Designing a minibinder against a Vibrio caribbeanicus lipolytic protein

How can a small protein cover an oily patch while accommodating the charges around it? That is the problem posed by this site on a lipolytic protein from Vibrio caribbeanicus. Its helices present leucines and a phenylalanine among acidic and basic side chains, and an adjoining loop adds further polar groups.

The target sequence, which may be one domain of the protein: MKKLLILSVFLTYGLNFHYFNGELRKLKSFAINEQNFYKKIDEGIKHRVPSENPSVVFLGDSIMSGLRNHDLSLSNNVENWAIAGDTSKLLLERLLEYDLQGIQSIHLMIGINDLGRNASVEEVITNLNFIIDLLSLCQCEILLYNVLYTDGISRNNDIILQLNSLIDDLAELKSIKTVDLNWFVSEGEQLKSKYTNDGLHLNQSGYELWINKLILK

The starting binder, 69 residues long: DRRRRDREIADALYDIFRSLVFGAKSPSEAYRYLRKFYRALRRYIGSSEARDYVERLLSEYLEYRRRRR

The predicted pose of the binder on its target:
Amino acid sequence: MKKLLILSVFLTYGLNFHYFNGELRKLKSFAINEQNFYKKIDEGIKHRVPSENPSVVFLGDSIMSGLRNHDLSLSNNVENWAIAGDTSKLLLERLLEYDLQGIQSIHLMIGINDLGRNASVEEVITNLNFIIDLLSLCQCEILLYNVLYTDGISRNNDIILQLNSLIDDLAELKSIKTVDLNWFVSEGEQLKSKYTNDGLHLNQSGYELWINKLILK
Amino acid sequence: DRRRRDREIADALYDIFRSLVFGAKSPSEAYRYLRKFYRALRRYIGSSEARDYVERLLSEYLEYRRRRR
């Protein structure tokens, strides 16, 4: 009977709507928790006294942030200040609100989100130059990382290659050390599938390799 | 207009903070003056314009330090 079919369609829409709203609420709650986590990190750094600063700081976006999910207990004086989603501009803005006194070493990788938002390579390098000049006032060691290649689908590797060439030039100009993890996690200009589950972020094997190369004790 | 007045205030802040940064006793003190400069600018101009002012001052300060070595 046509009335039974019409009722079935309404019930299907109602069940799908209810399920969708439930999944949407879970997604919103997760996003709020992520924002609160990084907000606490930023506020904590912004308002601390310099004597509370660690010896070693990691700066960057979600790729650098992923190191938190792996054991860095080799030193009590290590902090990860990375914020997922950061661009070079956003990182610069929060660095202009920090006090970096007492830090001995800074590990910096940033730029992949800029490229994802269609910033030019020149714009990223301009922001990096400003960041490096600002960081030079902390009189600490700066390790400037090359941006990791992707699976070639998530981000254009030719643009990443161009950016990394300019990063190398910038590091030479500023007499600072570069770190190129692509040597280990990529083949040519492409991230190896064994080190990623989504073509952009490193998986556990990728981070373990990074930690082993980063911590040469 | 208001944009022009805000720009004139930013230029005056630049002169004040340039004196403070160049007179800093250490690079750490210069960094703290640059932070205060950025915050003061943000009261009158947007973040993009404020970063441009800070970058210009930082570049001048680093050049000044380089010449005095």

At the start, binder helix 2 lays P27, Y31, R32, R35 and Y38 along the target's L95 to Q101 stretch and the region around L137. From binder helix 3, R51 forms a salt bridge with target E93, while V54, E55, L58, Y61 and L62 cover the target's F130 to L137 surface.

All structures and outcomes here are computed rather than measured, so they may be mistaken. Each variant is made from the baseline, the best design so far, and compared with it. Mutations are always in the binder.

1. Is the R51F, R65F variant predicted to gain or lose affinity for the target? Prediction: It loses a great deal. Binder R51 pairs with target E93 and rests against L92 and the like-charged K89, while binder R65 only grazes target L137. The variant cannot be placed reliably on the target. Losing the salt bridge may matter, but the effects of the two mutations cannot be separated.

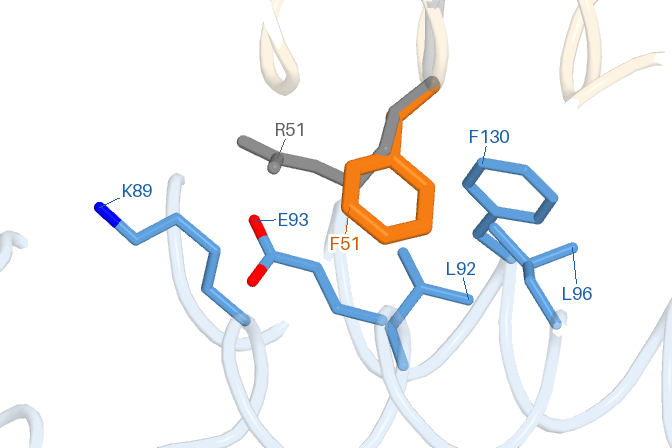
R51F is overlaid on the baseline pose, with the old side chain gray, the new one orange, and target K89, L92, E93, L96 and F130 blue. Only one of the repeated predictions is pictured each time, with dashes for its possible hydrogen bonds; a bond that most other predictions lack is treated as absent in the text.

2. What consequence is L34T expected to have for binding? Prediction: Essentially none, and the baseline stays. Binder L34 makes only glancing contact with target L137, and the smaller, more polar threonine finds no lasting partner. The binder also adopts a different pose, so a similar outcome does not imply the same interface.

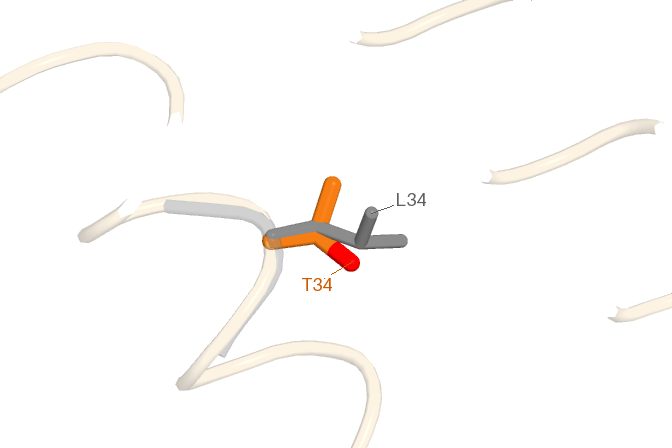
L34T is shown with the earlier binder overlaid on the variant's pose and no target residue near enough to draw.

3. If we introduce R35K and S47V, should we expect the binder to improve? Prediction: No, expect a steep decline. Binder R35 lies along target E97 to D99, with a hydrogen bond to the Y98 backbone and a salt bridge to D99. Binder S47 hardly reaches target E93. No dependable pose emerges for the variant. Lysine keeps the charge but lacks arginine's broad hydrogen-bonding head, a possible cause, although S47V may contribute.

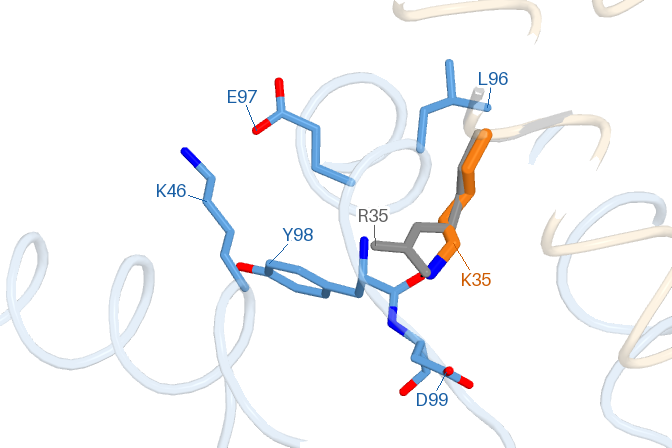
R35K is shown beside target K46, L96, E97, Y98 and D99.

4. Is the E55M, L58F variant modelled as worse at binding than the baseline? Prediction: Yes, far worse. Binder E55 touches target F130, and binder L58 nestles among target F130, D133, L134 and L137. The variant's placement is uncertain. A rigid ring may be too bulky for the leucine's space, but that is an inference from a double mutation.

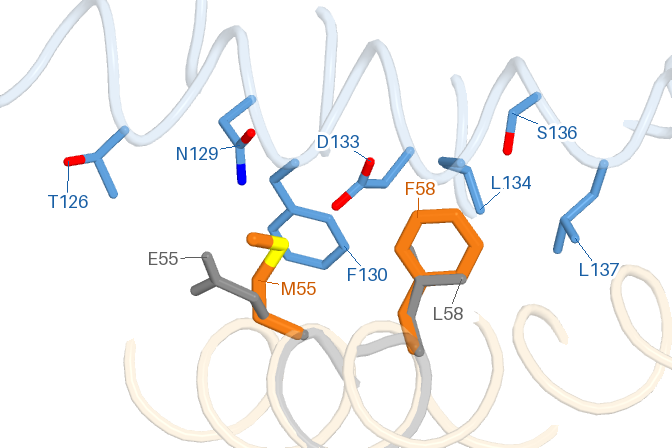
L58F and E55M are overlaid on the baseline pose near target F130, D133, L134 and L137.

5. Is the P27T, R35L variant expected to bind the target worse? Prediction: No, about equally, and it is not carried forward. Binder P27 sits against target L137 and Q139, and binder R35 engages target E97 to D99. Neither replacement keeps a stable contact, and the binder settles differently. The result therefore says little about what the original pose needs.

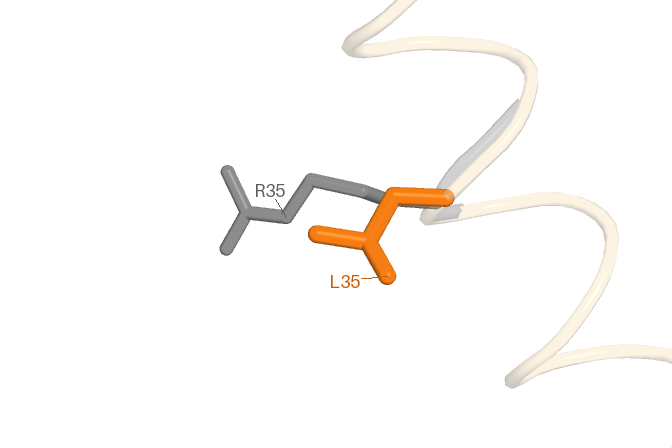
R35L is shown with the earlier binder overlaid on the variant's pose and no target residue within drawing range.

6. How is the Y38A, Y61H variant predicted to bind compared with the baseline? Prediction: It binds more weakly. Binder Y38 covers target L96, and binder Y61 covers target L137. Alanine removes a ring and histidine offers a smaller, more polar one, so poorer coverage of these leucines is plausible. The variant's pose is too uncertain to confirm this.

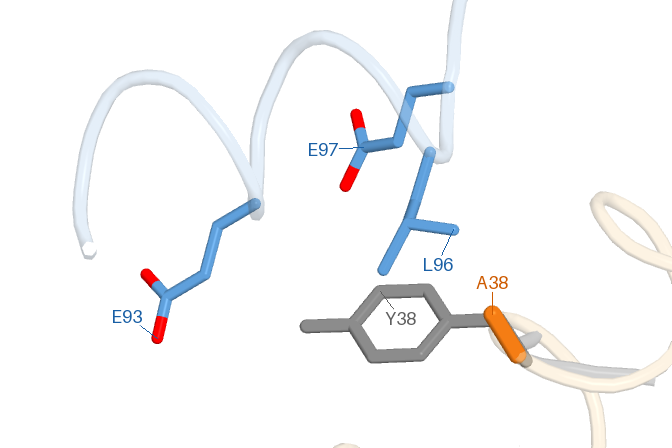
Y38A is overlaid on the baseline pose near target E93, L96 and E97.

7. Does the E55L, S59P variant gain or lose computed affinity? Prediction: It loses affinity. Binder L55 keeps the glutamate's contact with target F130 and adds L92, while position 59 has no persistent contact before or after. Binder Y38 gains target E97, but binder V54 and L58 both leave target F130, and L58 also leaves target L137. Proline lacks the backbone NH that a helix uses for hydrogen bonding, so it may distort helix 3.

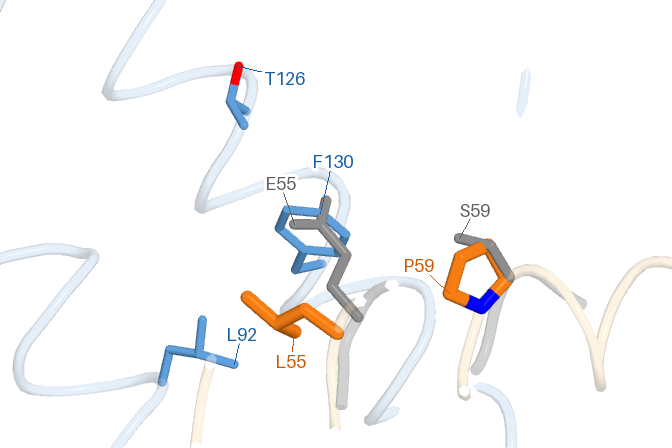
E55L and S59P are shown with target L92, T126 and F130.

8. What predicted consequence do L34I and R51K have for binding? Prediction: Binding becomes much weaker. Binder L34 is marginal to the interface, whereas binder R51 meets target K89, L92 and E93. The variant has no trustworthy pose. The shorter lysine may pair less well with target E93, or the branched isoleucine may unsettle helix 2.

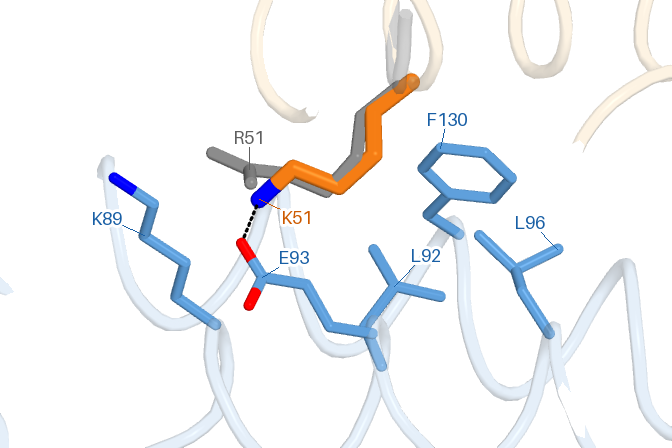
R51K is shown with target K89, L92, E93, L96 and F130.

9. If we introduce Y38I and R51T, should we expect an improvement? Prediction: No, expect a large decline. In the baseline, binder Y38 reaches target L96 and binder R51 pairs with target E93. Both replacements are shorter, and threonine cannot form a salt bridge. Either could be responsible, and the new contacts cannot be read with confidence.

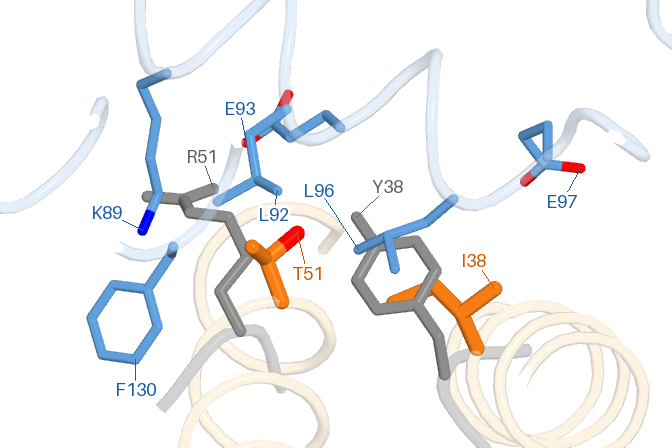
R51T and Y38I are shown with target K89, L92, E93, L96 and E97.

10. Is the Y31Q, E55L variant predicted to be worse at binding than the baseline? Prediction: No, it is far better and becomes the new baseline. Binder Y31 hydrogen-bonds to the backbone of target L95 and touches L100, L134 and L137. Q31 bonds instead to the backbone of target Y98 and L100, staying against L100 and L137. Its amide can both donate and accept hydrogen bonds, which may suit this loop. Binder L55 again spans target L92 and F130, putting a hydrocarbon where an acid faced an oily surface.

Elsewhere, binder Y38 gains target E97, and binder V54 moves from target F130 to L96. Binder R35 loses its bond to the target Y98 backbone, and binder R51 stops resting on target K89. Neither mutation is tested alone, so the credit belongs to the pair.

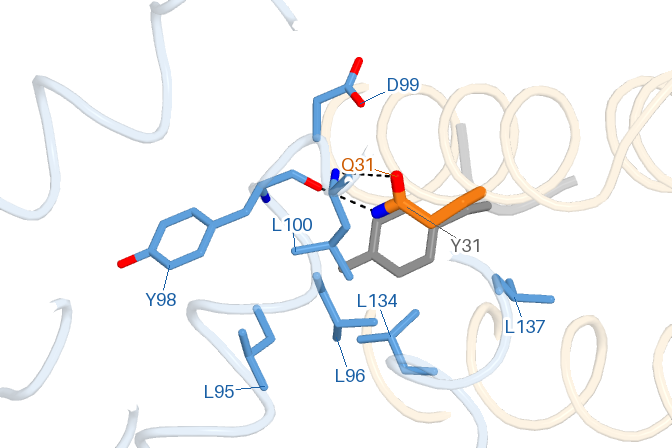
Y31Q is shown with target L95, Y98, L100, L134 and L137.

11. Is the S26D variant expected to bind worse? Prediction: No, better, and S26D joins the baseline. Neither serine nor aspartate at this binder loop position holds a contact with the target, though binder R32 now lies against target Q101. The contacts do not clearly explain the gain. Aspartate often stabilizes the start of a helix and may do so for helix 2.

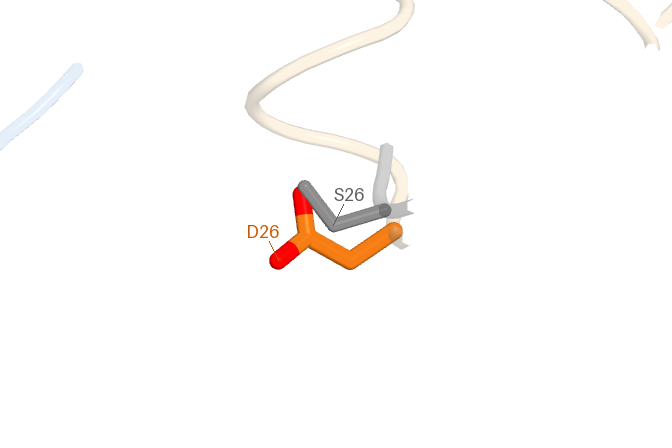
S26D is shown with no target residue close enough to draw.

12. How does the S28R, Q31K variant compare with the baseline in modelled binding? Prediction: It binds far more weakly. Binder S28 merely brushes target Q101 and L137, whereas R28 contacts target Q101 and C138 and bonds to the C138 backbone. Binder K31 keeps the backbone bond to target Y98, trades that to L100 for L95, and adds contact with L134. Binder R32 shifts from target Q101 to D99, binder R35 leaves D99, and binder R39 loses its bond to the target E97 backbone. Extra positive charge may disturb this arginine-rich helix. New contacts alone do not ensure a better prediction.

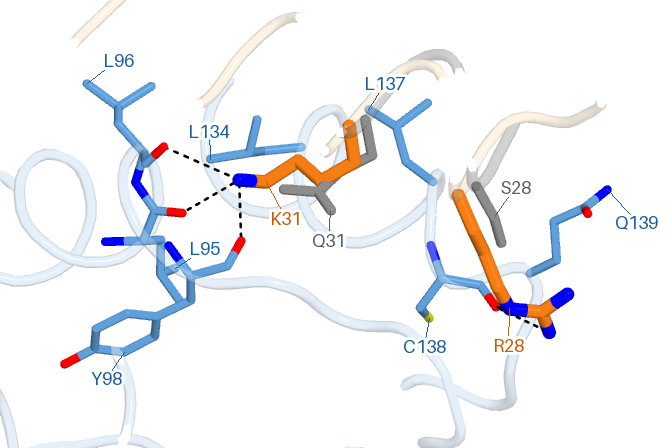
Q31K and S28R are shown with target L95, Y98, L134, L137 and C138.

13. Is the R35Y variant predicted to gain or lose affinity? Prediction: It loses heavily. In this baseline, binder R35 hydrogen-bonds to the backbone of target K46 and E97. Tyrosine still lies along target E97 to D99 but bonds to D99 instead, and binder R32 moves from target Q101 to D99. This single mutation suggests that, in this pose, arginine's backbone bonds and its charge beside acidic residues matter more than filling the space.

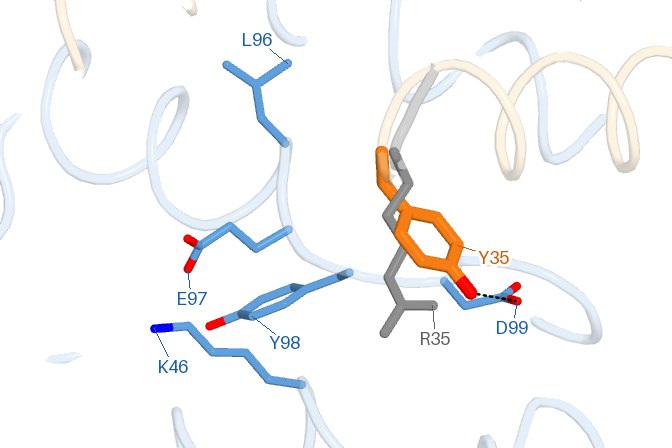
R35Y is shown with target K46, L96, E97, Y98 and D99.

14. What consequence should we expect L58F and Y61H to have for binding? Prediction: Binding becomes much weaker. Binder L58 fits against target D133, L134 and L137, and binder Y61 also covers L137. The variant finds no reliable placement. Each mutation has already appeared in a losing pair, which casts suspicion on both without isolating either.

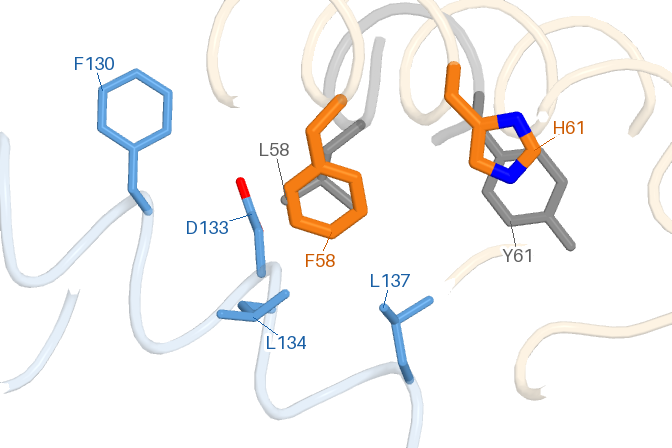
L58F and Y61H are shown with target F130, D133, L134 and L137.

15. If we introduce R39L and R42K, should we expect the binder to improve? Prediction: Yes, and both mutations enter the baseline. Binder R39 bonds to the backbone of target E97, whereas L39 leans against that residue. Binder R42 scarcely meets E97, but K42 forms a salt bridge with it. Together they may suit glutamate's mixed character, a short hydrocarbon stem with a charged tip.

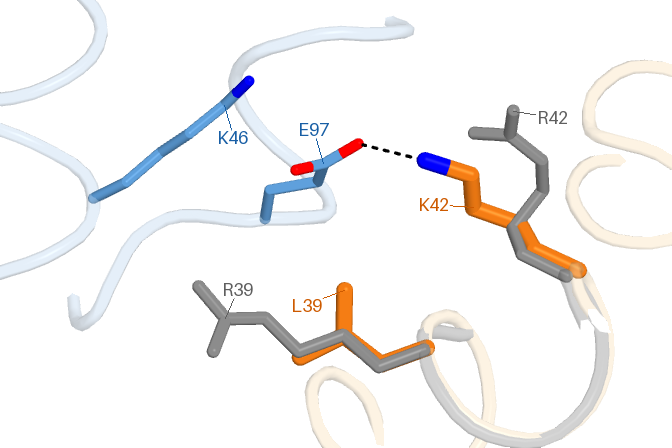
R39L and R42K are shown with target K46 and E97.

16. Is the P27L, V54Y variant computed to be worse at binding than the baseline? Prediction: Yes, far worse. Binder L27 retains the proline's contact with target Q139 but loses L137. Binder Y54 retains the valine's contact with target L96 and adds L134. Meanwhile, binder Q31 loses its bond to the target L100 backbone, and binder Y61 leaves target L137. The larger side chains may push neighbouring contacts out of position.

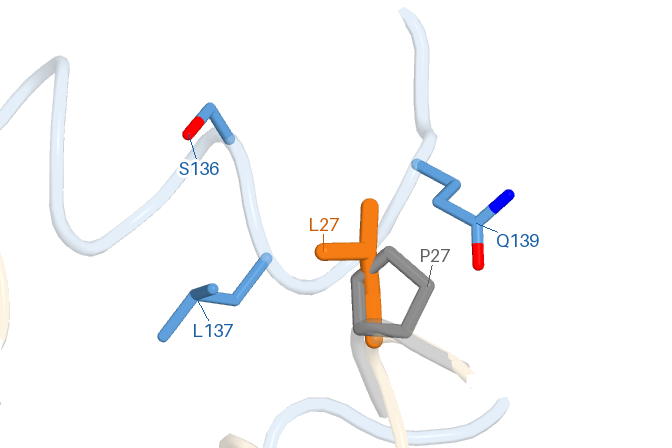
P27L is shown with target S136, L137 and Q139.

The best design overall is variant 15, which carries S26D, Y31Q, R39L, R42K and E55L. It is predicted to bind far better than the start, and its interface is modelled with confidence.

Its sequence: DRRRRDREIADALYDIFRSLVFGAKDPSEAQRYLRKFYLALKRYIGSSEARDYVLRLLSEYLEYRRRRR

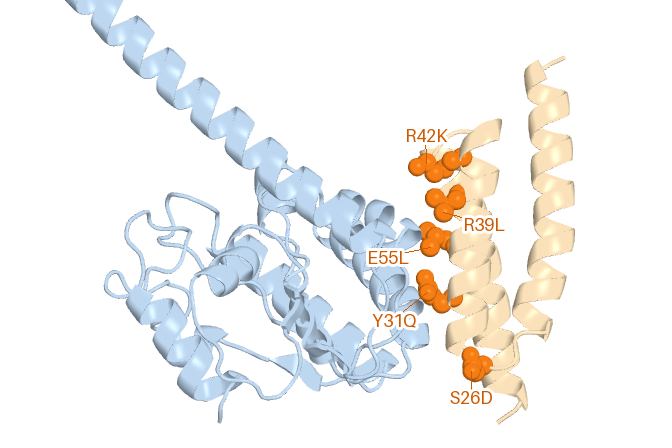
The final complex is shown with the target pale blue, the binder pale orange and the side chains that differ from the start as orange spheres.

What does this target want from a binder? On helix 2, the predictions favor polar side chains that reach the target's backbone: glutamine at 31 for target Y98 and L100, and arginine at 35 for target K46 and E97. They also favor leucine at 39 with lysine at 42 around target E97, and aspartate at 26 just before the helix. Of these, only the choices at 26 and 35 rest on single mutations.

For the oily surface, the predictions favor moderately sized nonpolar residues: binder P27 at target L137, V54 at L96, L55 at L92 and F130, and L58 at L134 and L137. Binder Y38 and Y61 add aromatic cover over target L96 and L137, and binder R51 supplies the salt bridge to target E93.

The predictions argue against tyrosine at binder position 35. With less certainty, because the mutations come in pairs, they also discourage replacing R51, shrinking Y38 or Y61, adding bulk at 27, 54 or 58, adding positive charge at 28 and 31, and placing proline within helix 3.